A binder for this site on a bacterial Peptidase M15A C-terminal domain-containing protein faces a mixed chemical problem. Aromatic and charged side chains sit together on strands, while neighbouring loops and helices present small nonpolar groups and exposed backbone. The binder has to cover the greasy patches without leaving buried polar groups short of partners.

Target sequence: MIQMRDLSAHFSRSELQCRCCGRLQIDSRLLDGLEKLRAQAGTPVVIHAGYRCPEHNAAVGGVPHSEHTLGLAADIALPGLSLQRMYELALEVPQFAQGGIGVYDGGFLHVDVREHRARWARVSGQYVGVAALVREPELVATADAEHAQESKSAQDSQGGSKNSEDLFLL

Starting minibinder, 69 residues: MNEEAKKLFTKEQLEELGYEAVIQYSHEGLSEEIEPGSPEFKAEAEKQLERVLEDPEFIELRRKYLASQ

The two are predicted to dock like this:
Amino acid sequence: MIQMRDLSAHFSRSELQCRCCGRLQIDSRLLDGLEKLRAQAGTPVVIHAGYRCPEHNAAVGGVPHSEHTLGLAADIALPGLSLQRMYELALEVPQFAQGGIGVYDGGFLHVDVREHRARWARVSGQYVGVAALVREPELVATADAEHAQESKSAQDSQGGSKNSEDLFLL
Amino acid sequence: MNEEAKKLFTKEQLEELGYEAVIQYSHEGLSEEIEPGSPEFKAEAEKQLERVLEDPEFIELRRKYLASQ
């Protein structure tokens, strides 16, 4: 039996609450999106970070009013799946497809429910376009010249594979 | 600009805050055309960092955190 008593069928307060104080704010669109992501992935969603209270956010060096401080974002991983597969699955969730998706070379995604697209990758501490880590799935007709340009400009010049243990994103 | 506030962070943390501000403050009308990693992105990050460092509640929370370590 899946635990169903806290927030939703598969997510509990303890997974999404602020790690420093246990406070929680969570937008229902985020929670619904996480449930859809889990269902599509067929695997648990590991929550690296959910809500961050203002105090914790300042402690980890996050910006004031980040999506995490508004209960609109989560940093997640899908065990056993590549970054490419996680990105594809996140794009299939309408709430995340219309919002922010960040791809991190440490093996996780940021997803949020902001009301406009934002796409980025973080590679070796640098913010770049998503093509540095993932390819866009073939979804659209050829009208997206910007999409093709992002793929070409995202060549990783570093080549190194430093693991991301950067706590500033949590 | 706010030189006292800058002392609460390393240079790497300041750079990160600027980049995060461009990405996270989209609610405030930042352009979606700014490509991450471009010169325009970096220039905007410097501007947004100044806004971050002028946020007195954020700076006070950061100061309190550092004093507690």

Every structure and outcome here is computed, and nothing is measured. Each variant is built from the best design so far, called the incumbent, and compared with it. Changes are always in the binder, and target residues are marked as such.

## Variant 1: P36->W

Is the P36->W variant better, worse or the same as the starting design for binding the target?

Prediction: Worse. In a binder loop, P36 rests against target W120 and V128. Tryptophan keeps these neighbours and also reaches target Y127 and G129, but the binder shifts. E16 and E20 lose their original hydrogen bonds to target Y127 and bond to target backbone instead. The bulky ring may win its extra contact at the expense of the wider fit.

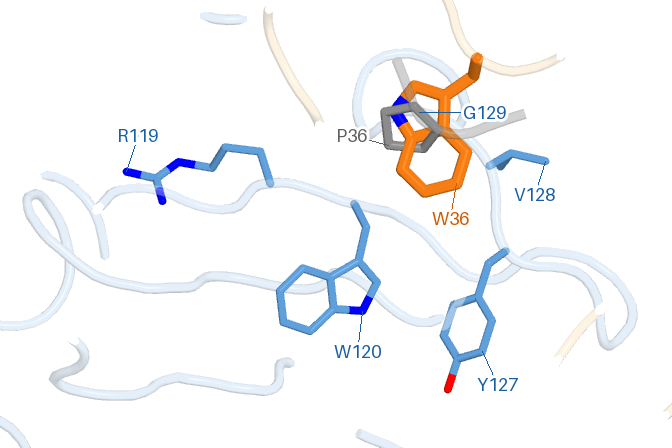
P36->W beside target W120, Y127, V128 and G129, with the old side chain gray, the new one orange and target residues blue. The close-ups each come from a single predicted structure, whose polar contacts are dashed; some don't hold up in repeat predictions, and the text doesn't count them.

## Variant 2: Y65->H

A quick check on Y65->H: gain, loss or wash?

Prediction: A wash, so the incumbent stays. Either ring at this helix 4 position lies against target A59, although the binder's placement shifts. Covering that small methyl group seems not to require tyrosine.

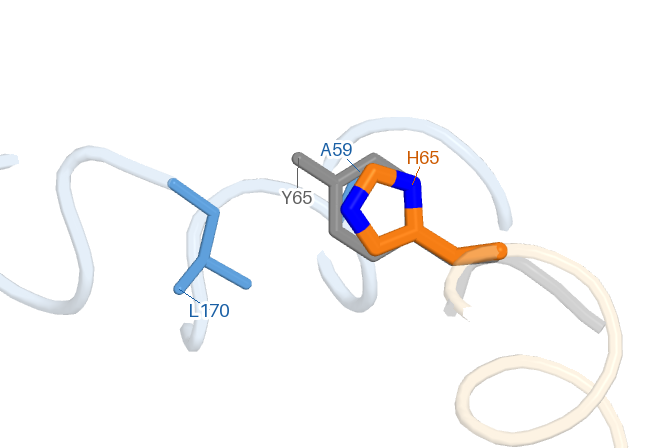
Y65->H with target A59 and L170.

## Variant 3: E16->P

Plainly put, does E16->P help or harm binding?

Prediction: It harms. From helix 2, E16 forms a salt bridge with target R122 and both touches and hydrogen-bonds to target Y127. Proline makes no lasting contact, and a new backbone hydrogen bond from S26 to target H116 does not compensate. The lost interactions are a likely cause, though proline may also strain the helix.

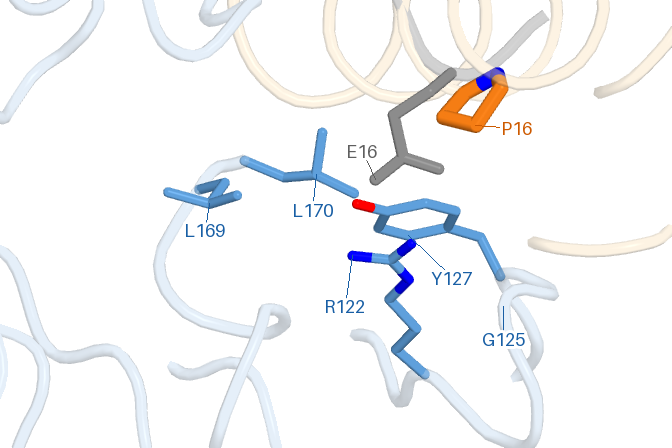
E16->P with target R122, G125 and Y127.

## Variant 4: A21->I

Is the A21->I variant expected to keep, gain or lose binding?

Prediction: Likely to lose a great deal. A21, in helix 2, only grazes target V63, and with isoleucine the binder cannot be placed reliably on the target. There are thus no trustworthy new contacts to read, but a larger, branched side chain may crowd the interface or the binder's own fold.

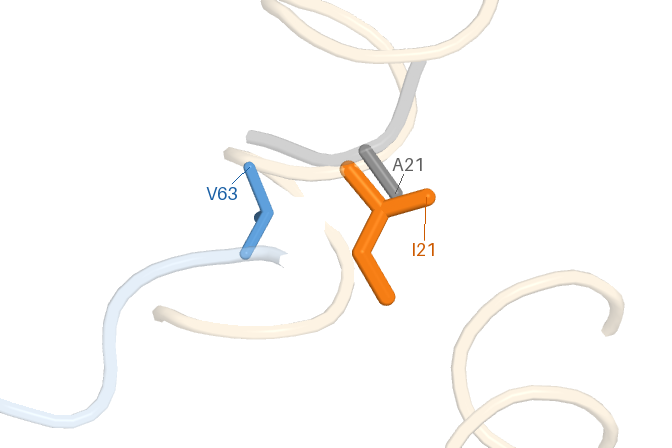
A21->I with target V63.

## Variant 5: I23->Y

Would you expect I23->Y to loosen the binder's hold?

Prediction: Yes, severely. I23, in helix 2, nestles against target W120 and Y127 while its backbone hydrogen-bonds to target R114. The tyrosine variant yields no dependable bound arrangement. Plausibly, a spot that suits a compact aliphatic group cannot take a long ring with a polar tip.

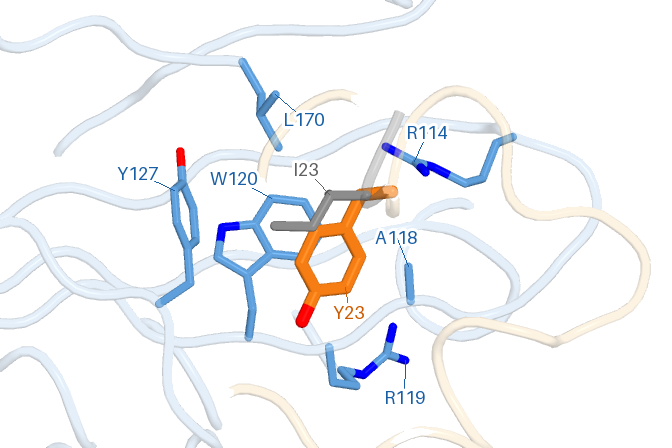
I23->Y with target R114, W120 and Y127.

## Variant 6: Y19->F

Is the Y19->F variant a stronger or weaker binder than the incumbent?

Prediction: Neither, about on par. This helix 2 ring leans on target Y127 with or without its hydroxyl, suggesting that the ring supplies the useful contact. S26 loses a hydrogen bond to target R114 at no evident cost. The starting design remains the incumbent.

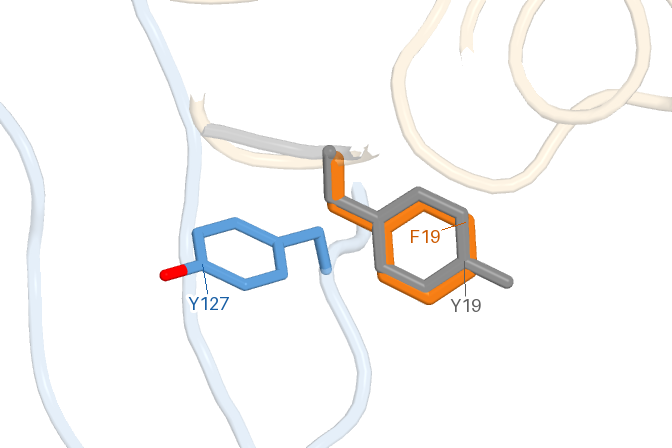
Y19->F with target Y127.

## Variant 7: Q24->S

For binding the target, is Q24->S better, worse or the same as the incumbent?

Prediction: Better. In helix 2, Q24 lies against target V63 and S66 and hydrogen-bonds to the backbone of target E67. Serine gives up that packing and makes a hydrogen bond to target E67. Since less contact gives a better result, the shorter side chain may simply sit more comfortably here. Q24->S is carried forward.

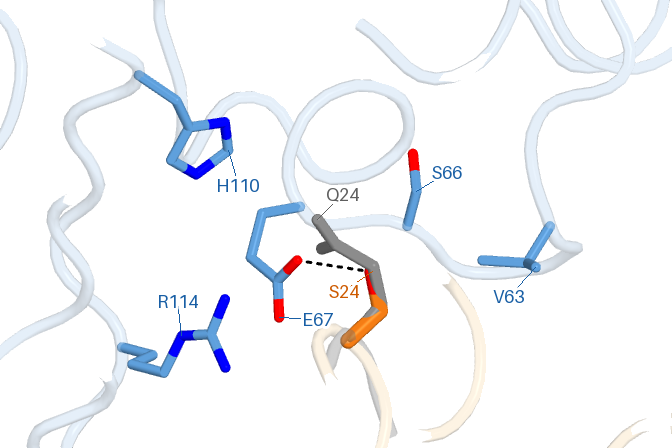
Q24->S with target V63, S66, E67 and R114.

## Variant 8: S24->G

Is S24->G a gain, a loss or a wash?

Prediction: A loss. Glycine drops the hydrogen bond to target E67 and hardly reaches that residue. Next door, Y25 loses its contact with target V63 and its hydrogen bond to the backbone of target P64. Glycine's flexibility may unsettle the end of helix 2, spreading the damage to a neighbour.

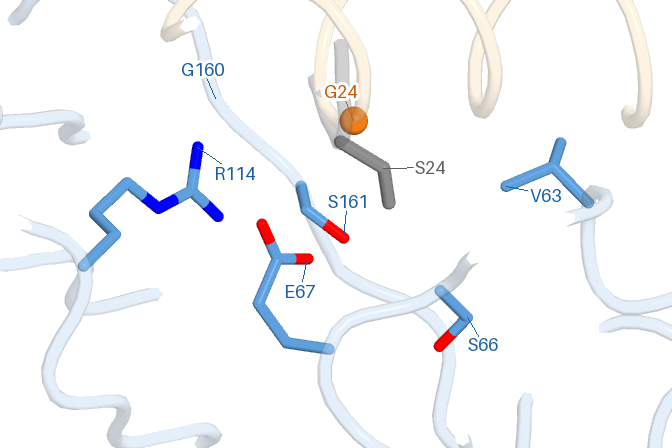
S24->G with target V63, S66 and E67.

## Variant 9: E20->F

Does E20->F help binding or harm it?

Prediction: It harms. In the incumbent, E20 of helix 2 only skims target G61, G62, V63 and F168. Phenylalanine settles against target V63 and Y127, while S24 loses its hydrogen bond to target E67. A bulky ring may disturb the local fit, and it offers no hydrogen bond to the target loop's backbone.

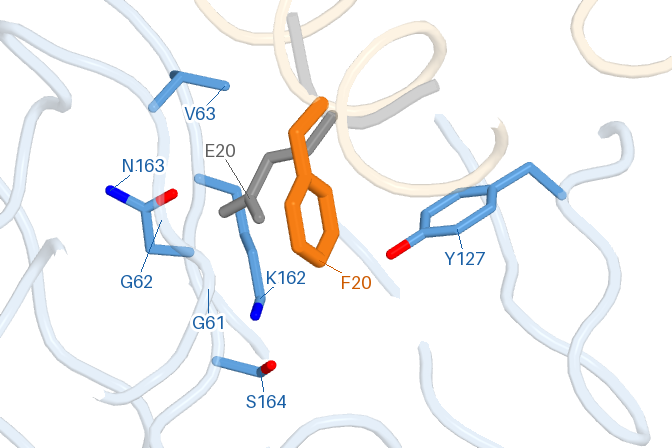
E20->F with target G61, G62, V63 and Y127.

## Variant 10: S24->A

Should we expect the S24->A variant to keep, gain or lose binding?

Prediction: Likely to keep it. Alanine lacks serine's hydrogen bond and just brushes target V63, S66, E67 and R114, while H27 gains a backbone hydrogen bond to target H116. The serine hydroxyl therefore looks dispensable. Taken with glutamine and glycine, this suggests that position 24 suits a small side chain without glycine's backbone freedom. The incumbent keeps serine.

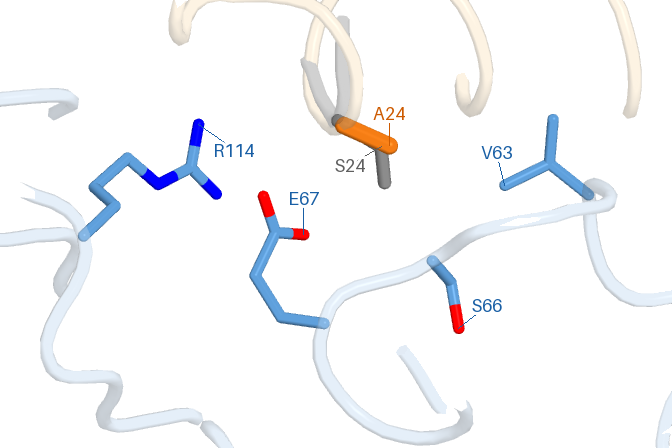
S24->A with target V63, S66, E67 and R114.

## Variant 11: E20->K

Would you expect E20->K to loosen the hold on the target?

Prediction: No, it tightens it. Where glutamate makes only glancing contacts, lysine hydrogen-bonds to the backbone of target G61 and lies against target L170. Phenylalanine also removes the negative charge yet fares worse, so the benefit probably involves what lysine adds: a flexible arm with a positive tip that can donate to a backbone carbonyl. E20->K joins Q24->S in the incumbent.

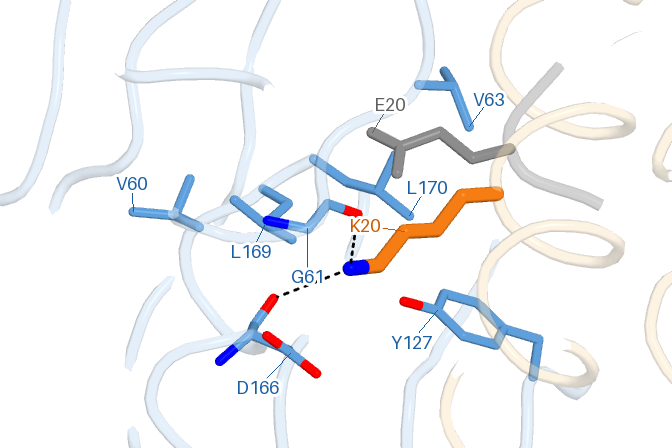
E20->K with target G61, V63 and L170.

## Variant 12: S31->L

Does S31->L make a stronger or weaker binder than the incumbent?

Prediction: Stronger. S31, in the loop after helix 2, has no settled partner, whereas leucine reaches target A118 on a strand. Nearby, S26 gains a backbone hydrogen bond to target H116, and E28 replaces H27 against that histidine. The new nonpolar contact plausibly helps anchor the loop. S31->L is carried forward.

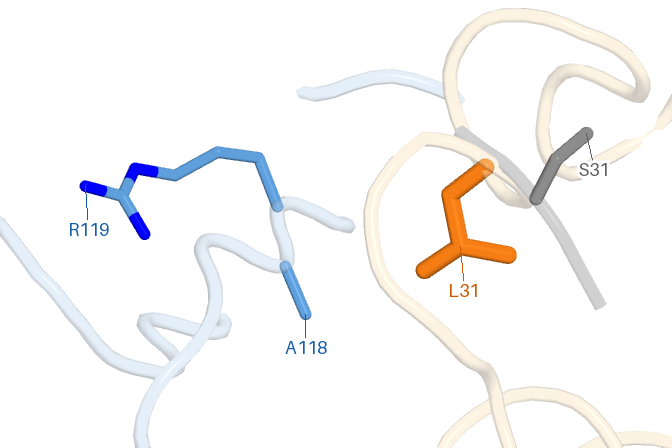
S31->L with target A118 and R119, the old binder laid onto the new pose.

## Variant 13: Y19->F

Made in the present incumbent, is Y19->F better, worse or the same for binding?

Prediction: The same. Both rings again rest on target Y127. A tie in two backgrounds strengthens the inference that the hydroxyl contributes little, and Y19 stays.

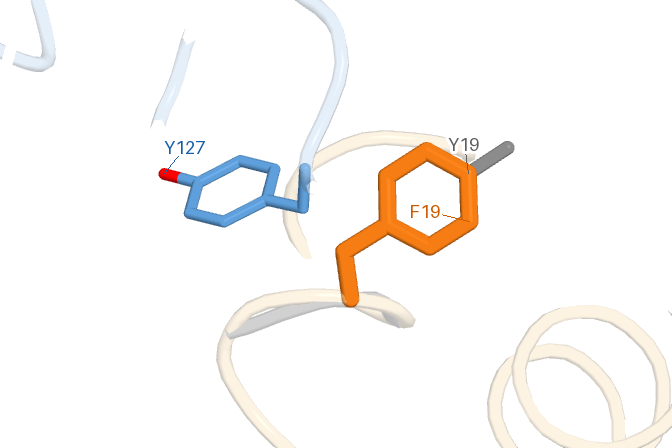
Y19->F with target Y127, the old binder superimposed on the new pose.

## Variant 14: Y65->M

What about Y65->M: gain, loss or wash?

Prediction: A wash, and Y65 stays. Methionine covers target A59 as tyrosine does. Added contacts from K20 to target L169 and L170, and from I23 to target L170, bring no net benefit. With histidine also tolerated, position 65 seems undemanding.

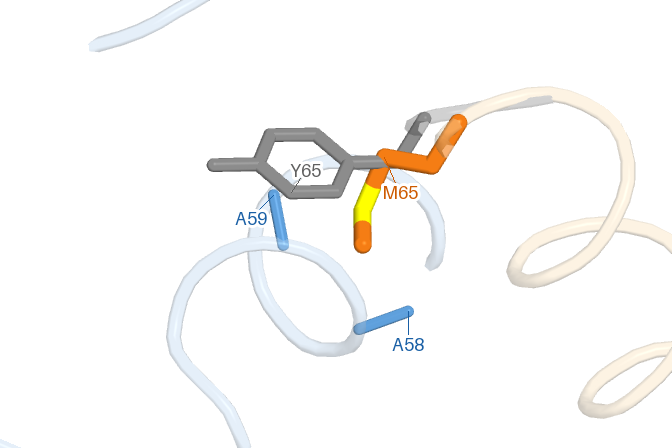
Y65->M with target A58 and A59.

## Variant 15: P36->M

In plain terms, does P36->M help or harm binding?

Prediction: It harms. In the incumbent, P36 sits against target W120 and V128 and shares a backbone hydrogen bond with target G129. Methionine touches target W120, Y127 and V128 but loses that bond. Also gone are the backbone bond from G37 to target Y127, the contact of F41 with that tyrosine, and a hydrogen bond from S26 to target H116. Both replacements for proline fare worse, which suggests that its compact, rigid ring positions the loop.

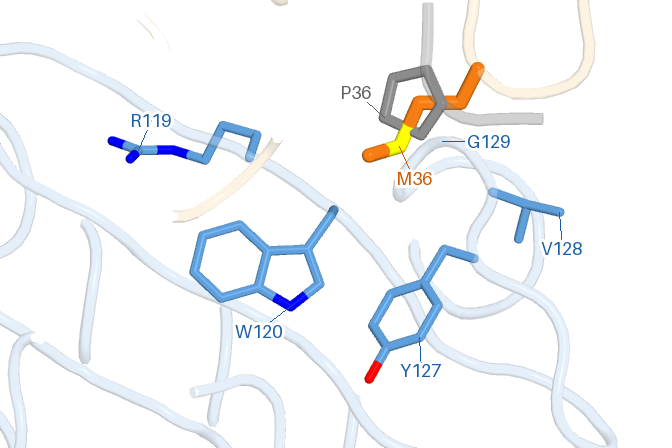
P36->M with target W120, Y127, V128 and G129.

## Variant 16: Y25->F

Is Y25->F expected to keep, gain or lose binding to the target?

Prediction: Likely to lose binding. At the end of helix 2, Y25 presses on target V63 and hydrogen-bonds to the backbone of target P64. Phenylalanine retains only a faint touch on that proline, and S26 loses its hydrogen bonds to target H116. Unlike the hydroxyl of Y19, this one appears to hold its ring in place.

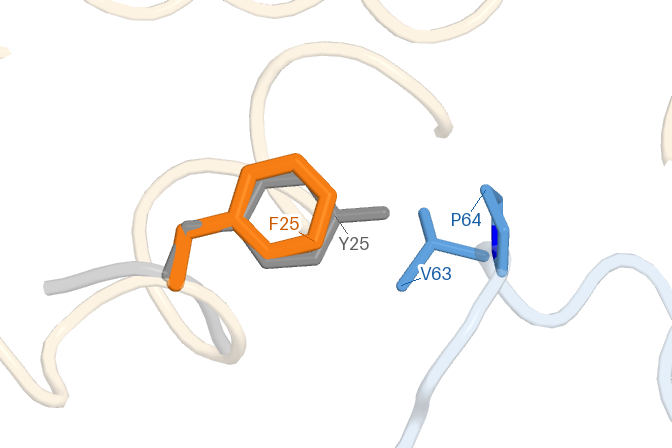
Y25->F with target V63 and P64.

## What the target wants

The best design is E20->K/Q24->S/S31->L, from variant 12. It is predicted to bind far better than the start, with a confidently modelled interface.

Final sequence: MNEEAKKLFTKEQLEELGYKAVISYSHEGLLEEIEPGSPEFKAEAEKQLERVLEDPEFIELRRKYLASQ

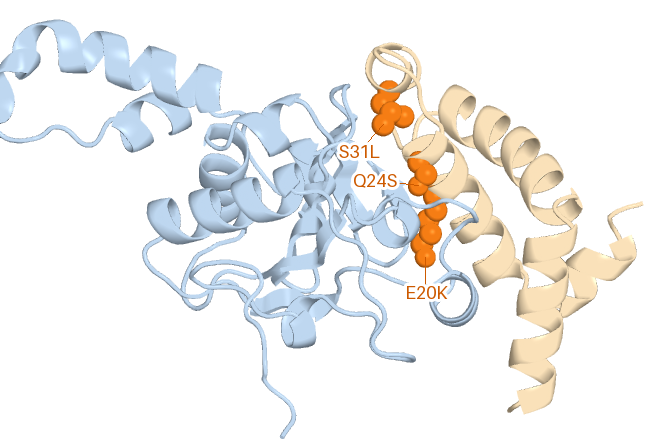
The whole final complex, with the target pale blue, the binder pale orange and the side chains that differ from the start as orange spheres.

On the target strands bearing W120, R122 and Y127, the predictions favor a binder with glutamate at 16 for the salt bridge, a compact isoleucine at 23 and proline at 36, where the loop pairs with target backbone. Either tyrosine or phenylalanine serves at binder position 19, and a nonpolar leucine at 31 extends the interface to target A118.

Along the target stretch from G61 to E67, they favor a binder with lysine at 20 and tyrosine at 25, both able to donate hydrogen bonds to backbone, together with alanine at 21 and serine or alanine at 24. Binder position 65 accepts tyrosine, histidine or methionine.

The predictions weigh most heavily against added bulk in the binder, in the form of isoleucine at 21 or tyrosine at 23. They also disfavor proline at 16, phenylalanine at 20 or 25, glycine or glutamine at 24, and tryptophan or methionine at 36. A larger side chain can touch more of the target and still give a poorer predicted binder, so judge each new contact alongside those it displaces.